Researcher: The target is single-strand DNA-binding protein from Rhodothermus profundi.

Target sequence: MGQEHLQRTVNQVILLGRLAVLPERMSEEKGLPVCRMQLVTEEWTHDAAGALTTRTEHHVLQAEGALADFCLQRLVPGQQLYIEGVLRRNEQAAHGQPWPVVVHVQKLLVASWKTDIEAEDREPQ

Starting nanobody, numbered sequentially: EVQLVESGGGLVQAGESLRLSCAASGSTSGIFSTGWYRQPPGKQREGVAAIVGGDDKLYAESVKGRFAISKANAKNTVYLQMNSLRPEDTAVYYCKVSKGADSYWGQGTQVTVSS

Predicted structure:
């Protein structure tokens, strides 16, 4: 970016998660397509007694232009996505409500889950 | 939207093995984790084993090395192999699936381990 020497702050988000629902087409901005996505991340930990616990977070993503078209045409629920983006507030949020925060997507890579096949663990007898 | 049916519970002696099955039906696309939970008598439900992201297997500390989770995608079925069972493994075992913003639970299957 031609103004990097003036920038003294960092606004960057990195996520690796799964698409929760089909991407949703939004109203265009400046004639460009816009899509909204919901990404799920899970944090798995052990509690004090050693039992499994999980924290699930839902992240709202927004993509524009050619990236939005790609997402709307190609992505399906359950796909693993690597995301780099920036936090943005919606300035037009409802009166009196907290502004929603979205991740404005700058980079998106599609990853595949490796399927755990039953042959390694043997079929039930 | 997703229906889960567990089977394979029963009464066994300490040291024996059981295998639980959880068959999923309905709208199963978009599932991102599947797991086994248990509720011991008089205690809260606790996580036992999970498959996350299709290949990552996680276990509670108390069952590591004894229990093994696996799945057969062609059958939409998840298994829990329970070896070297102990009386403290006695519980109702539940299958859980996470999809979208929702979790789906089975009805549970009783496992009783006598000393």
């Amino acid at each position: 970016m031609g103004q990097e020497h003036l920038q003294r702050t960092v606004n960057q988000v990195i996520l690796l998660g799964r698409l929760a629902v089909l991407p949703e087409r939004m109203s265009e901005e400046k004639g460009l397509p816009v899509c909204r996505m919901q990404l799920v991340t899970e944090e798995w930990t052990h509690d004090a007694a050693g039992a499994l616990t999980t924290r699930t977070e839902h992240h709202v993503l927004q993509a524009e232009g050619a990236l939005a078209d790609f997402c709307l045409q190609r992505l399906v629920p359950g796909q693993q996505l690597y995301i780099e983006g920036v936090l943005r507030r919606n300035e037009q949020a409802a009166h009196g409500q907290p502004w929603p925060v979205v991740v404005h997507v700058q980079k998106l890579l599609v990853a595949s889950w490796k399927t755990d096949i039953e042959a390694e663990d043997r079929e039930p007898q | 939207e997703v229906q889960l049916v567990e089977s394979g519970g029963g009464l066994v002696q300490a040291g024996e093995s059981l295998r639980l099955s959880c068959a999923a039906s309905g709208s199963t696309s978009g599932i991102f984790s599947t797991g086994w939970y248990r509720q011991p008598p008089g205690k809260q439900r606790e996580g036992v084993a999970a498959i996350v992201g299709g290949d990552d297997k996680l276990y509670a500390e108390s069952v590591k090395g004894r229990f093994a989770i696996s799945k057969a995608n062609a059958k939409n079925t998840v298994y829990l192999q329970m070896n070297s069972l102990r009386p403290e493994d006695t519980a109702v075992y539940y299958c859980k699936v996470s999809k979208g913003a929702d979790s789906y639970w089975g009805q549970g299957t009783q496992v009783t381990v006598s000393s």

Modeller: All structures and binding effects here are computed rather than measured.

Researcher: What does I31F+Y59I do to the binder?

Modeller: The pair is predicted to weaken binding, so the starting design remains the template for further edits. In CDR1, Ile31 only grazes target Arg18, while Tyr59 in CDR2 has a backbone hydrogen bond with target His46. The candidate cannot be placed reliably, leaving the cause open.

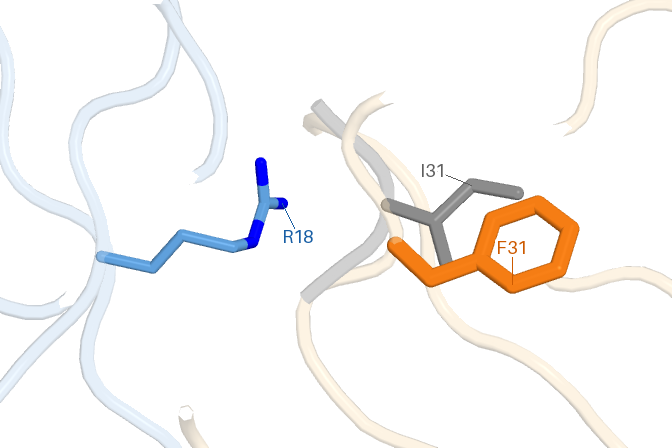
I31F near target Arg18, with the old side chain gray, the new one orange and target residues blue. These views use one predicted model apiece and draw its polar contacts as dashes; the text counts only contacts that most of the models share.

Researcher: And K57R, in CDR2?

Modeller: Predicted binding is about unchanged, and the template stays. Neither positive side chain holds a steady contact with the target. Elsewhere, binder Ala60 and Lys71 lose their packing against target Ala51 and Asp116, at no evident cost.

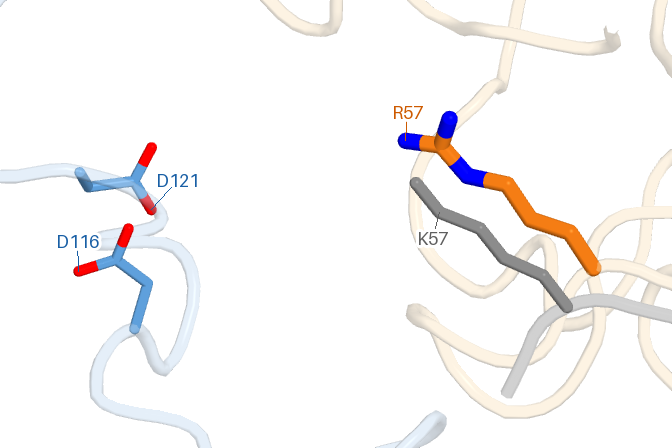
K57R with target Asp116 and Asp121.

Researcher: What about G53P+G100A?

Modeller: The modelled interaction gets stronger, and this candidate becomes the template. Both glycines only brushed the target. Now Pro53 in CDR2 rests against target Trp113, and Ala100 in CDR3 forms a backbone hydrogen bond with target Arg18. Binder Ala101 gains target Ala20, and binder Asp55 is no longer near the like-charged target Asp116, though some packing is lost elsewhere. Replacing flexible glycines may steady the loops, but neither edit can take sole credit.

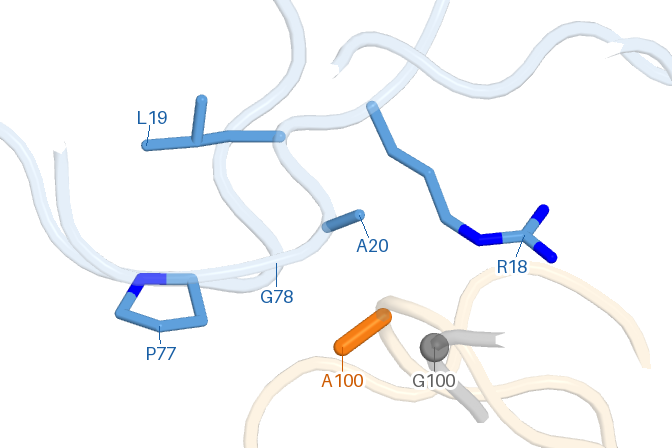
G100A with target Arg18, Leu19 and Ala20.

Researcher: How does I31T+A50Y+D55N fare?

Modeller: It is expected to hurt badly, and no dependable complex emerges. In the template, Ile31 has no steady partner, Asp55 meets target Thr115, and Ala50 in CDR2 lies against target Trp44. Tyrosine may be too large for alanine's place, although that edit is not isolated.

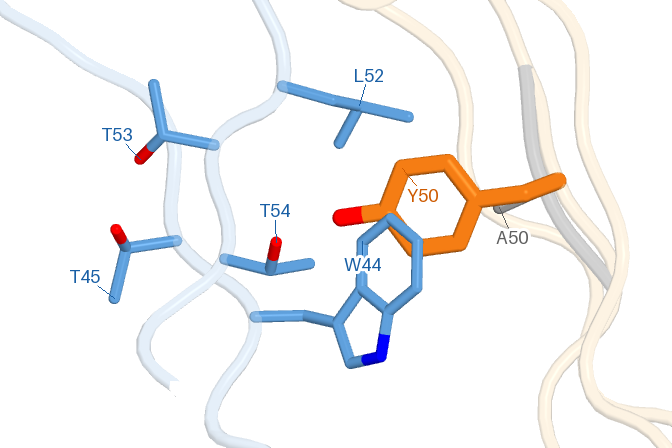
A50Y overlaid on the template's pose, with target Trp44, Leu52 and Thr54.

Researcher: And A50F+P53S+A101K?

Modeller: This is computed to be highly unfavorable, with no trustworthy placement. The edits alter the binder's packing partners for target Trp44, Trp113 and Ala20, respectively. A ring at position 50 could again cause crowding, but adding polarity at the other two sites could also matter.

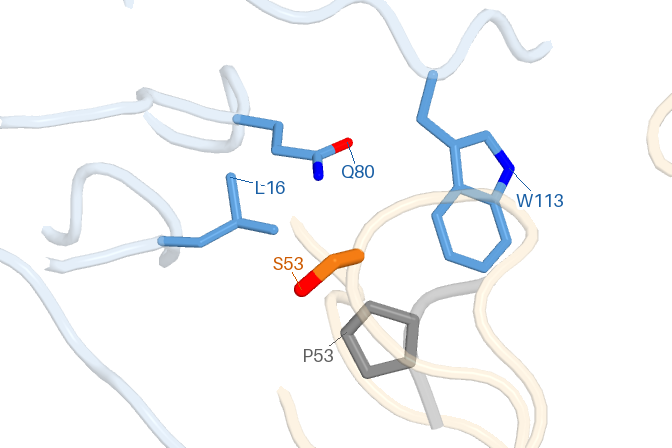
P53S with target Leu16, Gln80 and Trp113.

Researcher: What comes of F32V+P53Y+A101W?

Modeller: It is expected to reduce affinity. The template's Phe32, in CDR1, lies against target Arg18, Gln80 and Trp113. Valine may not reach that far, and the new aromatics may not fit where compact Pro53 and Ala101 sat. The modelled arrangement is too uncertain to tell.

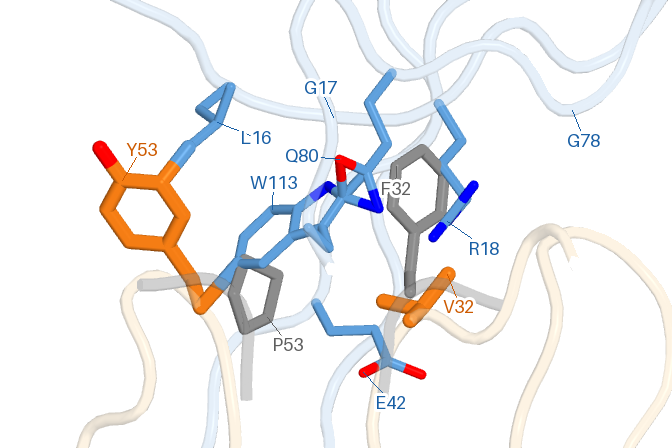
F32V+P53Y with target Arg18, Gln80 and Trp113.

Researcher: What about I31D+F32T+K96H?

Modeller: The modelled interaction gets much weaker, without a credible binding geometry. Neither Ile31 nor Lys96 in CDR3 has a steady target contact, so suspicion falls on trading Phe32's broad ring for small, polar threonine. The combination cannot establish that.

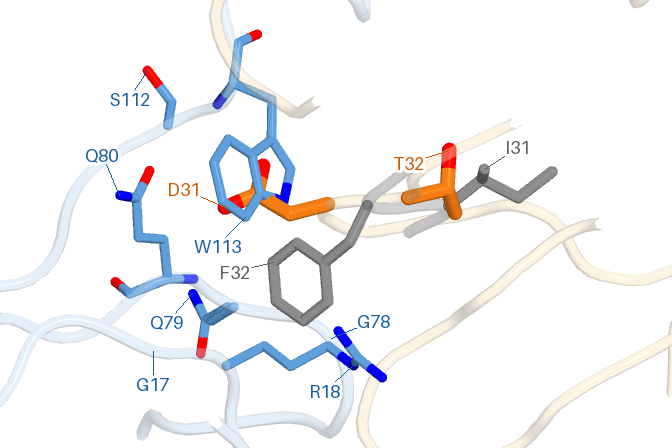
F32T+I31D overlaid on the template's pose, with target Arg18, Gln80 and Trp113.

Researcher: And S29Y+P53D+D55G?

Modeller: Together they are predicted to strengthen binding, and all three enter the template. Binder position 53 exchanges packing against target Trp113 for a salt bridge with target Arg18. The nanobody shifts, and its Ala100 loses the hydrogen bond to that arginine. Gly55 gives up target Thr115, while Tyr29 in CDR1, like the serine before it, has no steady partner. Charge pairing plausibly explains the gain, though it is not tested alone.

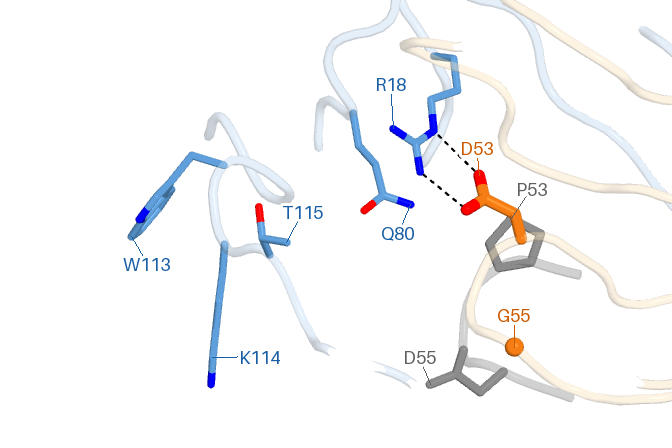
P53D+D55G with target Arg18, Trp113 and Thr115.

Researcher: What does L58F do in CDR2?

Modeller: It is expected to hurt. Phenylalanine touches target Trp44 and Leu52 just as leucine does, but the binder moves and its Ala101 leaves target Ala20. This hydrophobic patch seems to suit leucine's shape better than a flat ring.

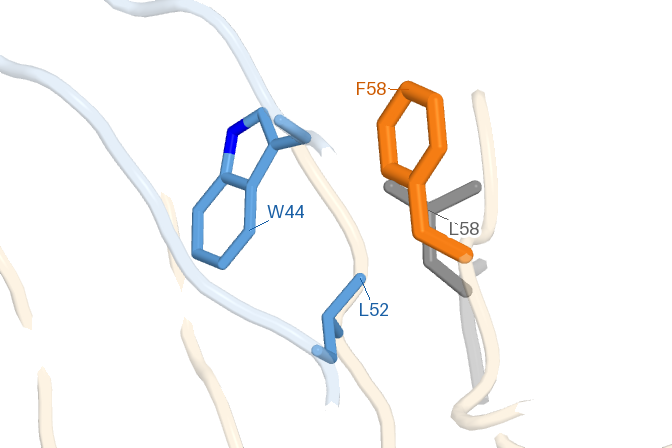
L58F with target Trp44 and Leu52.

Researcher: How about S33R+K96Y+A100V?

Modeller: That is expected to reduce affinity sharply, and the binder's position becomes uncertain. Ser33 in CDR1 hydrogen-bonds to target Glu42, whereas binder Lys96 and Ala100 only skim the surface. Arginine complements glutamate in charge but may be too long here, and the other edits add bulk too.

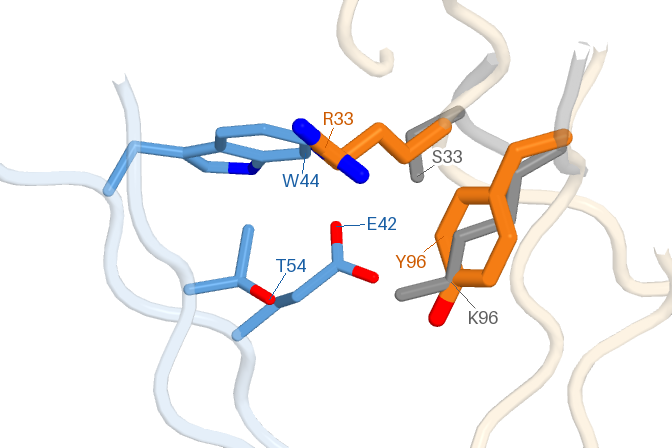
S33R+K96Y overlaid on the template's pose, with target Glu42, Trp44 and Thr54.

Researcher: And L58K+Y59R?

Modeller: The pair is computed to be unfavorable. Lys58 keeps target Leu52 but loses target Trp44. Arg59 preserves the backbone hydrogen bond with target His46, which evidently does not require tyrosine. Binder Lys57 gains a salt bridge and Lys71 a backbone hydrogen bond, both with target Asp121, apparently too little to repay the lost packing.

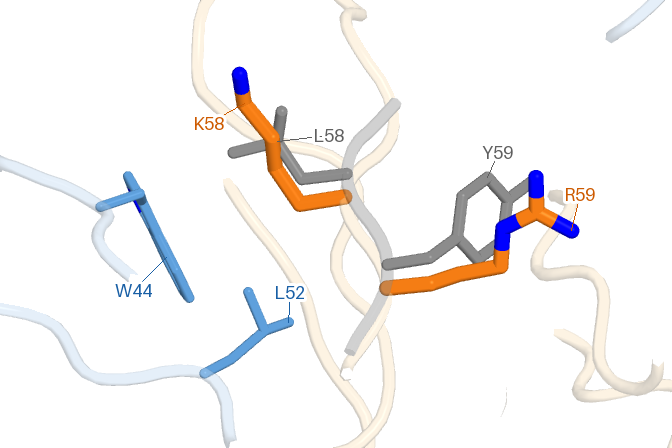
L58K+Y59R with target Trp44 and Leu52.

Researcher: What happens with F32L+D56N+A100G?

Modeller: The modelled interaction stays about level, so the template is kept. Leu32 retains target Arg18 and Glu42 and adds Val40, while binder positions 56 and 100 still make little or no contact. As the nanobody shifts, its Tyr29 and Ser33 reach target Gly78 and Trp44, but Ala101 loses target Ala20. Gains and losses may cancel.

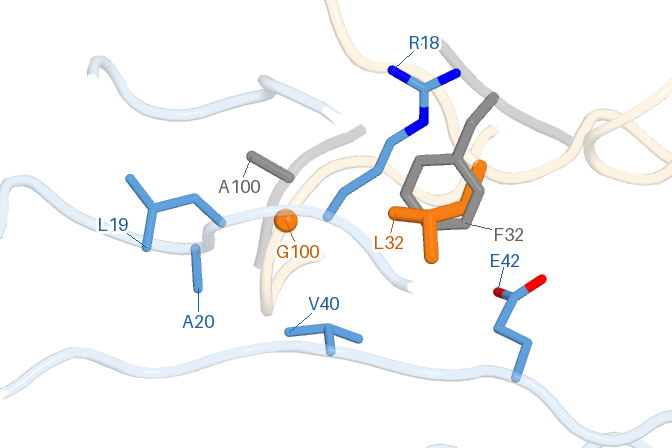
F32L+A100G with target Arg18, Val40 and Glu42.

Researcher: And F32M?

Modeller: This edit is expected to enhance affinity greatly, and it joins the template. Met32 keeps target Arg18 and trades target Glu42 for Val40 and Thr41. Binder Tyr29, Ser33 and Ala100 gain packing with target Gly78, Trp44 and Arg18, respectively, while Ala101 leaves target Ala20. Flexible, unbranched methionine probably follows the strand surface better than a rigid ring. The leucine candidate made similar gains, so contacts alone do not explain the effect's size.

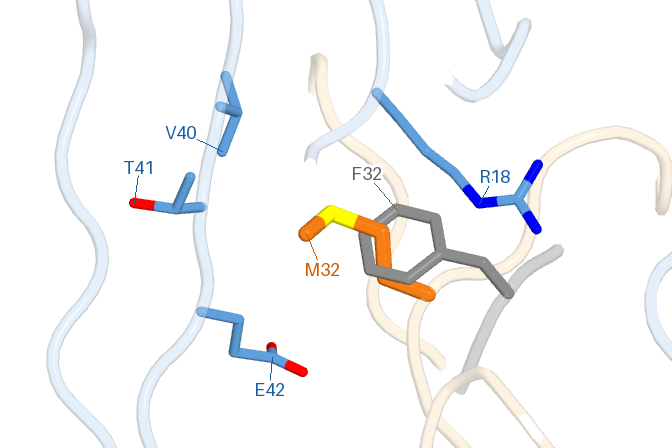
F32M with target Arg18, Val40, Thr41 and Glu42.

Researcher: What about D53F+G54E+L58W?

Modeller: It is predicted to weaken binding severely, leaving no reliable complex. The candidate removes the charge that pairs with target Arg18, adds a side chain where Gly54 grazes target Trp113 and Thr115, and enlarges Leu58 beside target Trp44. Any of these could contribute.

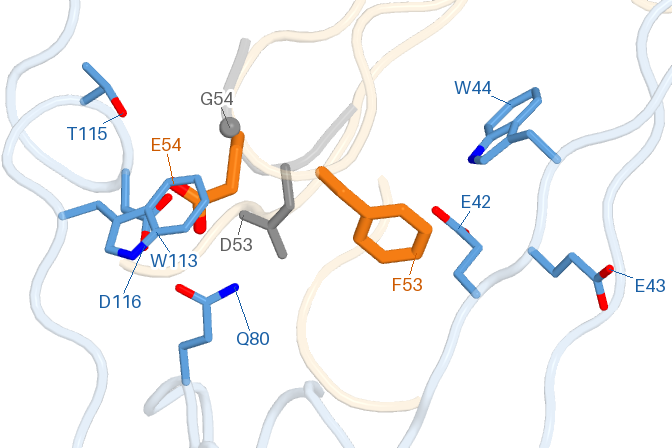
D53F+G54E overlaid on the template's pose, with target Trp44, Trp113 and Thr115.

Researcher: How does G30L+S33N do?

Modeller: The modelled interaction gets far weaker, with no convincing placement. Binder Gly30 lightly touches target Arg18 and Gly78, perhaps leaving little room for leucine. Asparagine can hydrogen-bond, but may not match Ser33's fit against target Glu42 and Trp44.

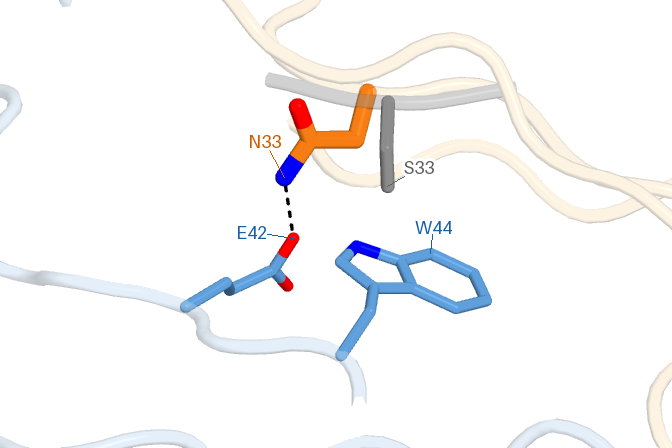
S33N with target Glu42 and Trp44.

Researcher: And K57T?

Modeller: It is computed to be roughly neutral, so Lys57 stays. Neither residue engages the target steadily, consistent with this position also tolerating arginine.

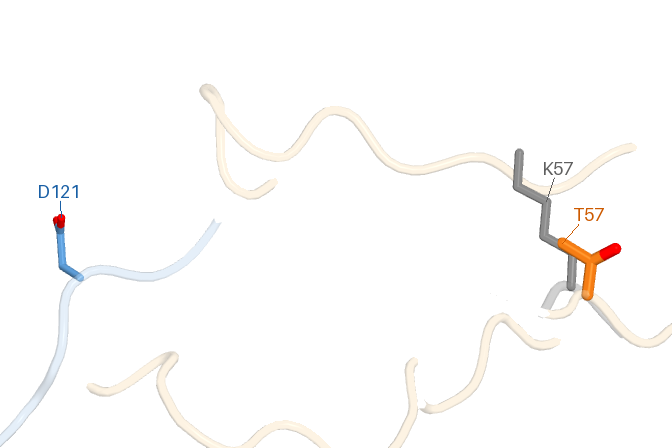
K57T with target Asp121.

Researcher: What does S33L do?

Modeller: This edit alone is expected to hurt greatly, and the binder cannot be positioned with confidence. Leucine lacks a hydroxyl for target Glu42 and brings more bulk beside target Trp44. With the arginine and asparagine candidates, this suggests a need for both small size and hydrogen bonding.

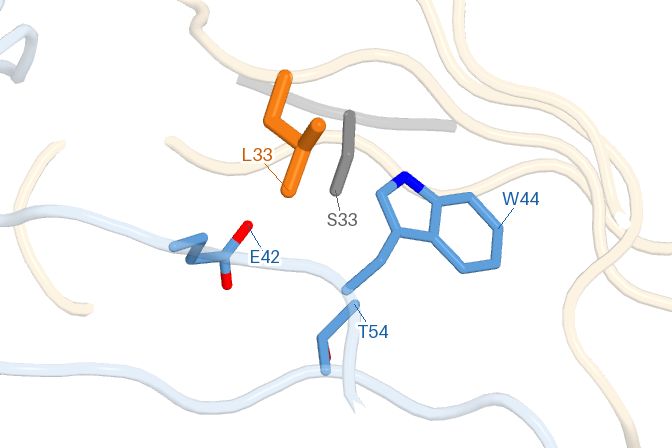
S33L with target Glu42, Trp44 and Thr54.

Researcher: How about Y29N+L58R?

Modeller: That candidate is predicted to weaken binding. Asn29 loses tyrosine's contact with target Gly78, and Arg58, like lysine earlier, holds target Leu52 but not Trp44. Either loss of packing could be responsible.

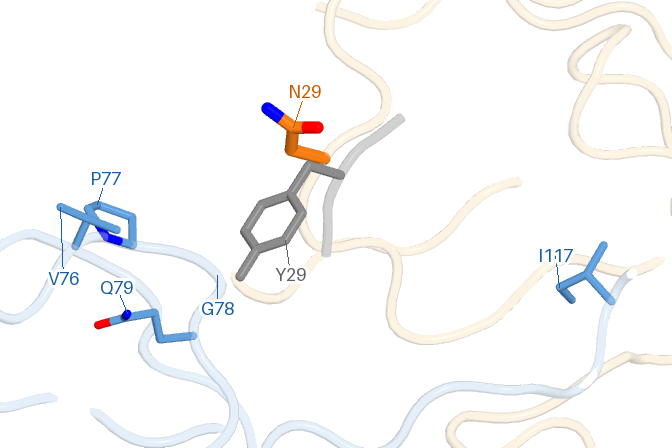
Y29N with target Pro77, Gly78 and Gln79.

Researcher: And Y29I?

Modeller: It is computed to be strongly unfavorable. Tyrosine's flat ring may settle against target Gly78 in a way that branched isoleucine cannot, though there is no dependable structure of this candidate to confirm it.

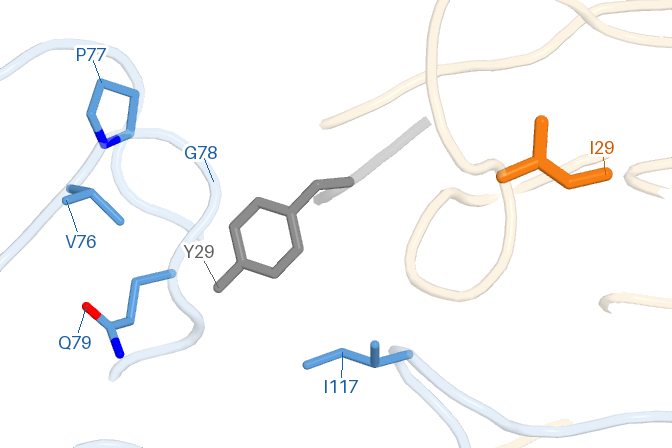
Y29I overlaid on the template's pose, with target Pro77, Gly78 and Gln79.

Researcher: Which design comes out best overall?

Modeller: The template carrying S29Y+F32M+G53D+D55G+G100A, which is predicted to bind far more strongly than the start, with a confidently modelled interface.

Its sequence is: EVQLVESGGGLVQAGESLRLSCAASGSTYGIMSTGWYRQPPGKQREGVAAIVDGGDKLYAESVKGRFAISKANAKNTVYLQMNSLRPEDTAVYYCKVSKAADSYWGQGTQVTVSS

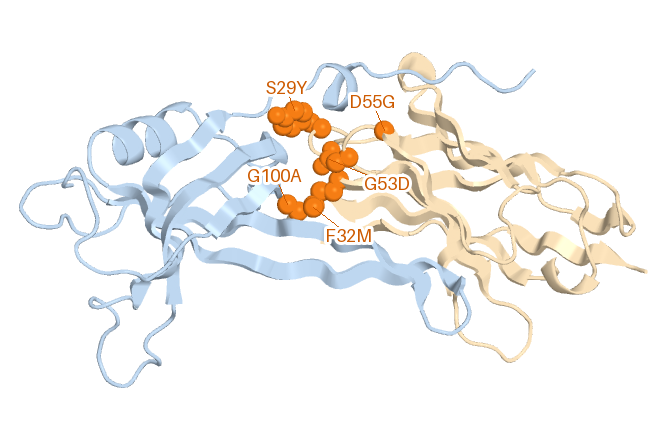
The final complex, with the target pale blue, the binder pale orange and side chains that differ from the start as orange spheres.

Researcher: So what does this target want from a binder?

Modeller: The predictions favor a close fit to its strands around Arg18, Val40, Glu42 and Trp44. At target Arg18, that means a negative partner in binder Asp53, with flexible, hydrophobic Met32 and small Ala100 also covering target Val40. Target Glu42 takes hydrogen bonds from binder Ser33 and Ser98, and target Gly78 pairs with the binder's aromatic Tyr29. Target Trp44 suits the aliphatic side chains of binder Ala50, Val52 and Leu58. Backbone hydrogen bonds join binder Gly47, Tyr59 and Glu61 to target Leu52, His46 and Gly50, and the binder's framework Arg19 forms a salt bridge with target Glu123.

On the binder, the predictions tolerate variation at 57 but disfavor enlarging Ser33, removing the ring at 29, or putting aromatic or positive residues at 58. Large rings at 50 and short, branched residues at 32 also look unfavorable, although that evidence comes only from combined edits.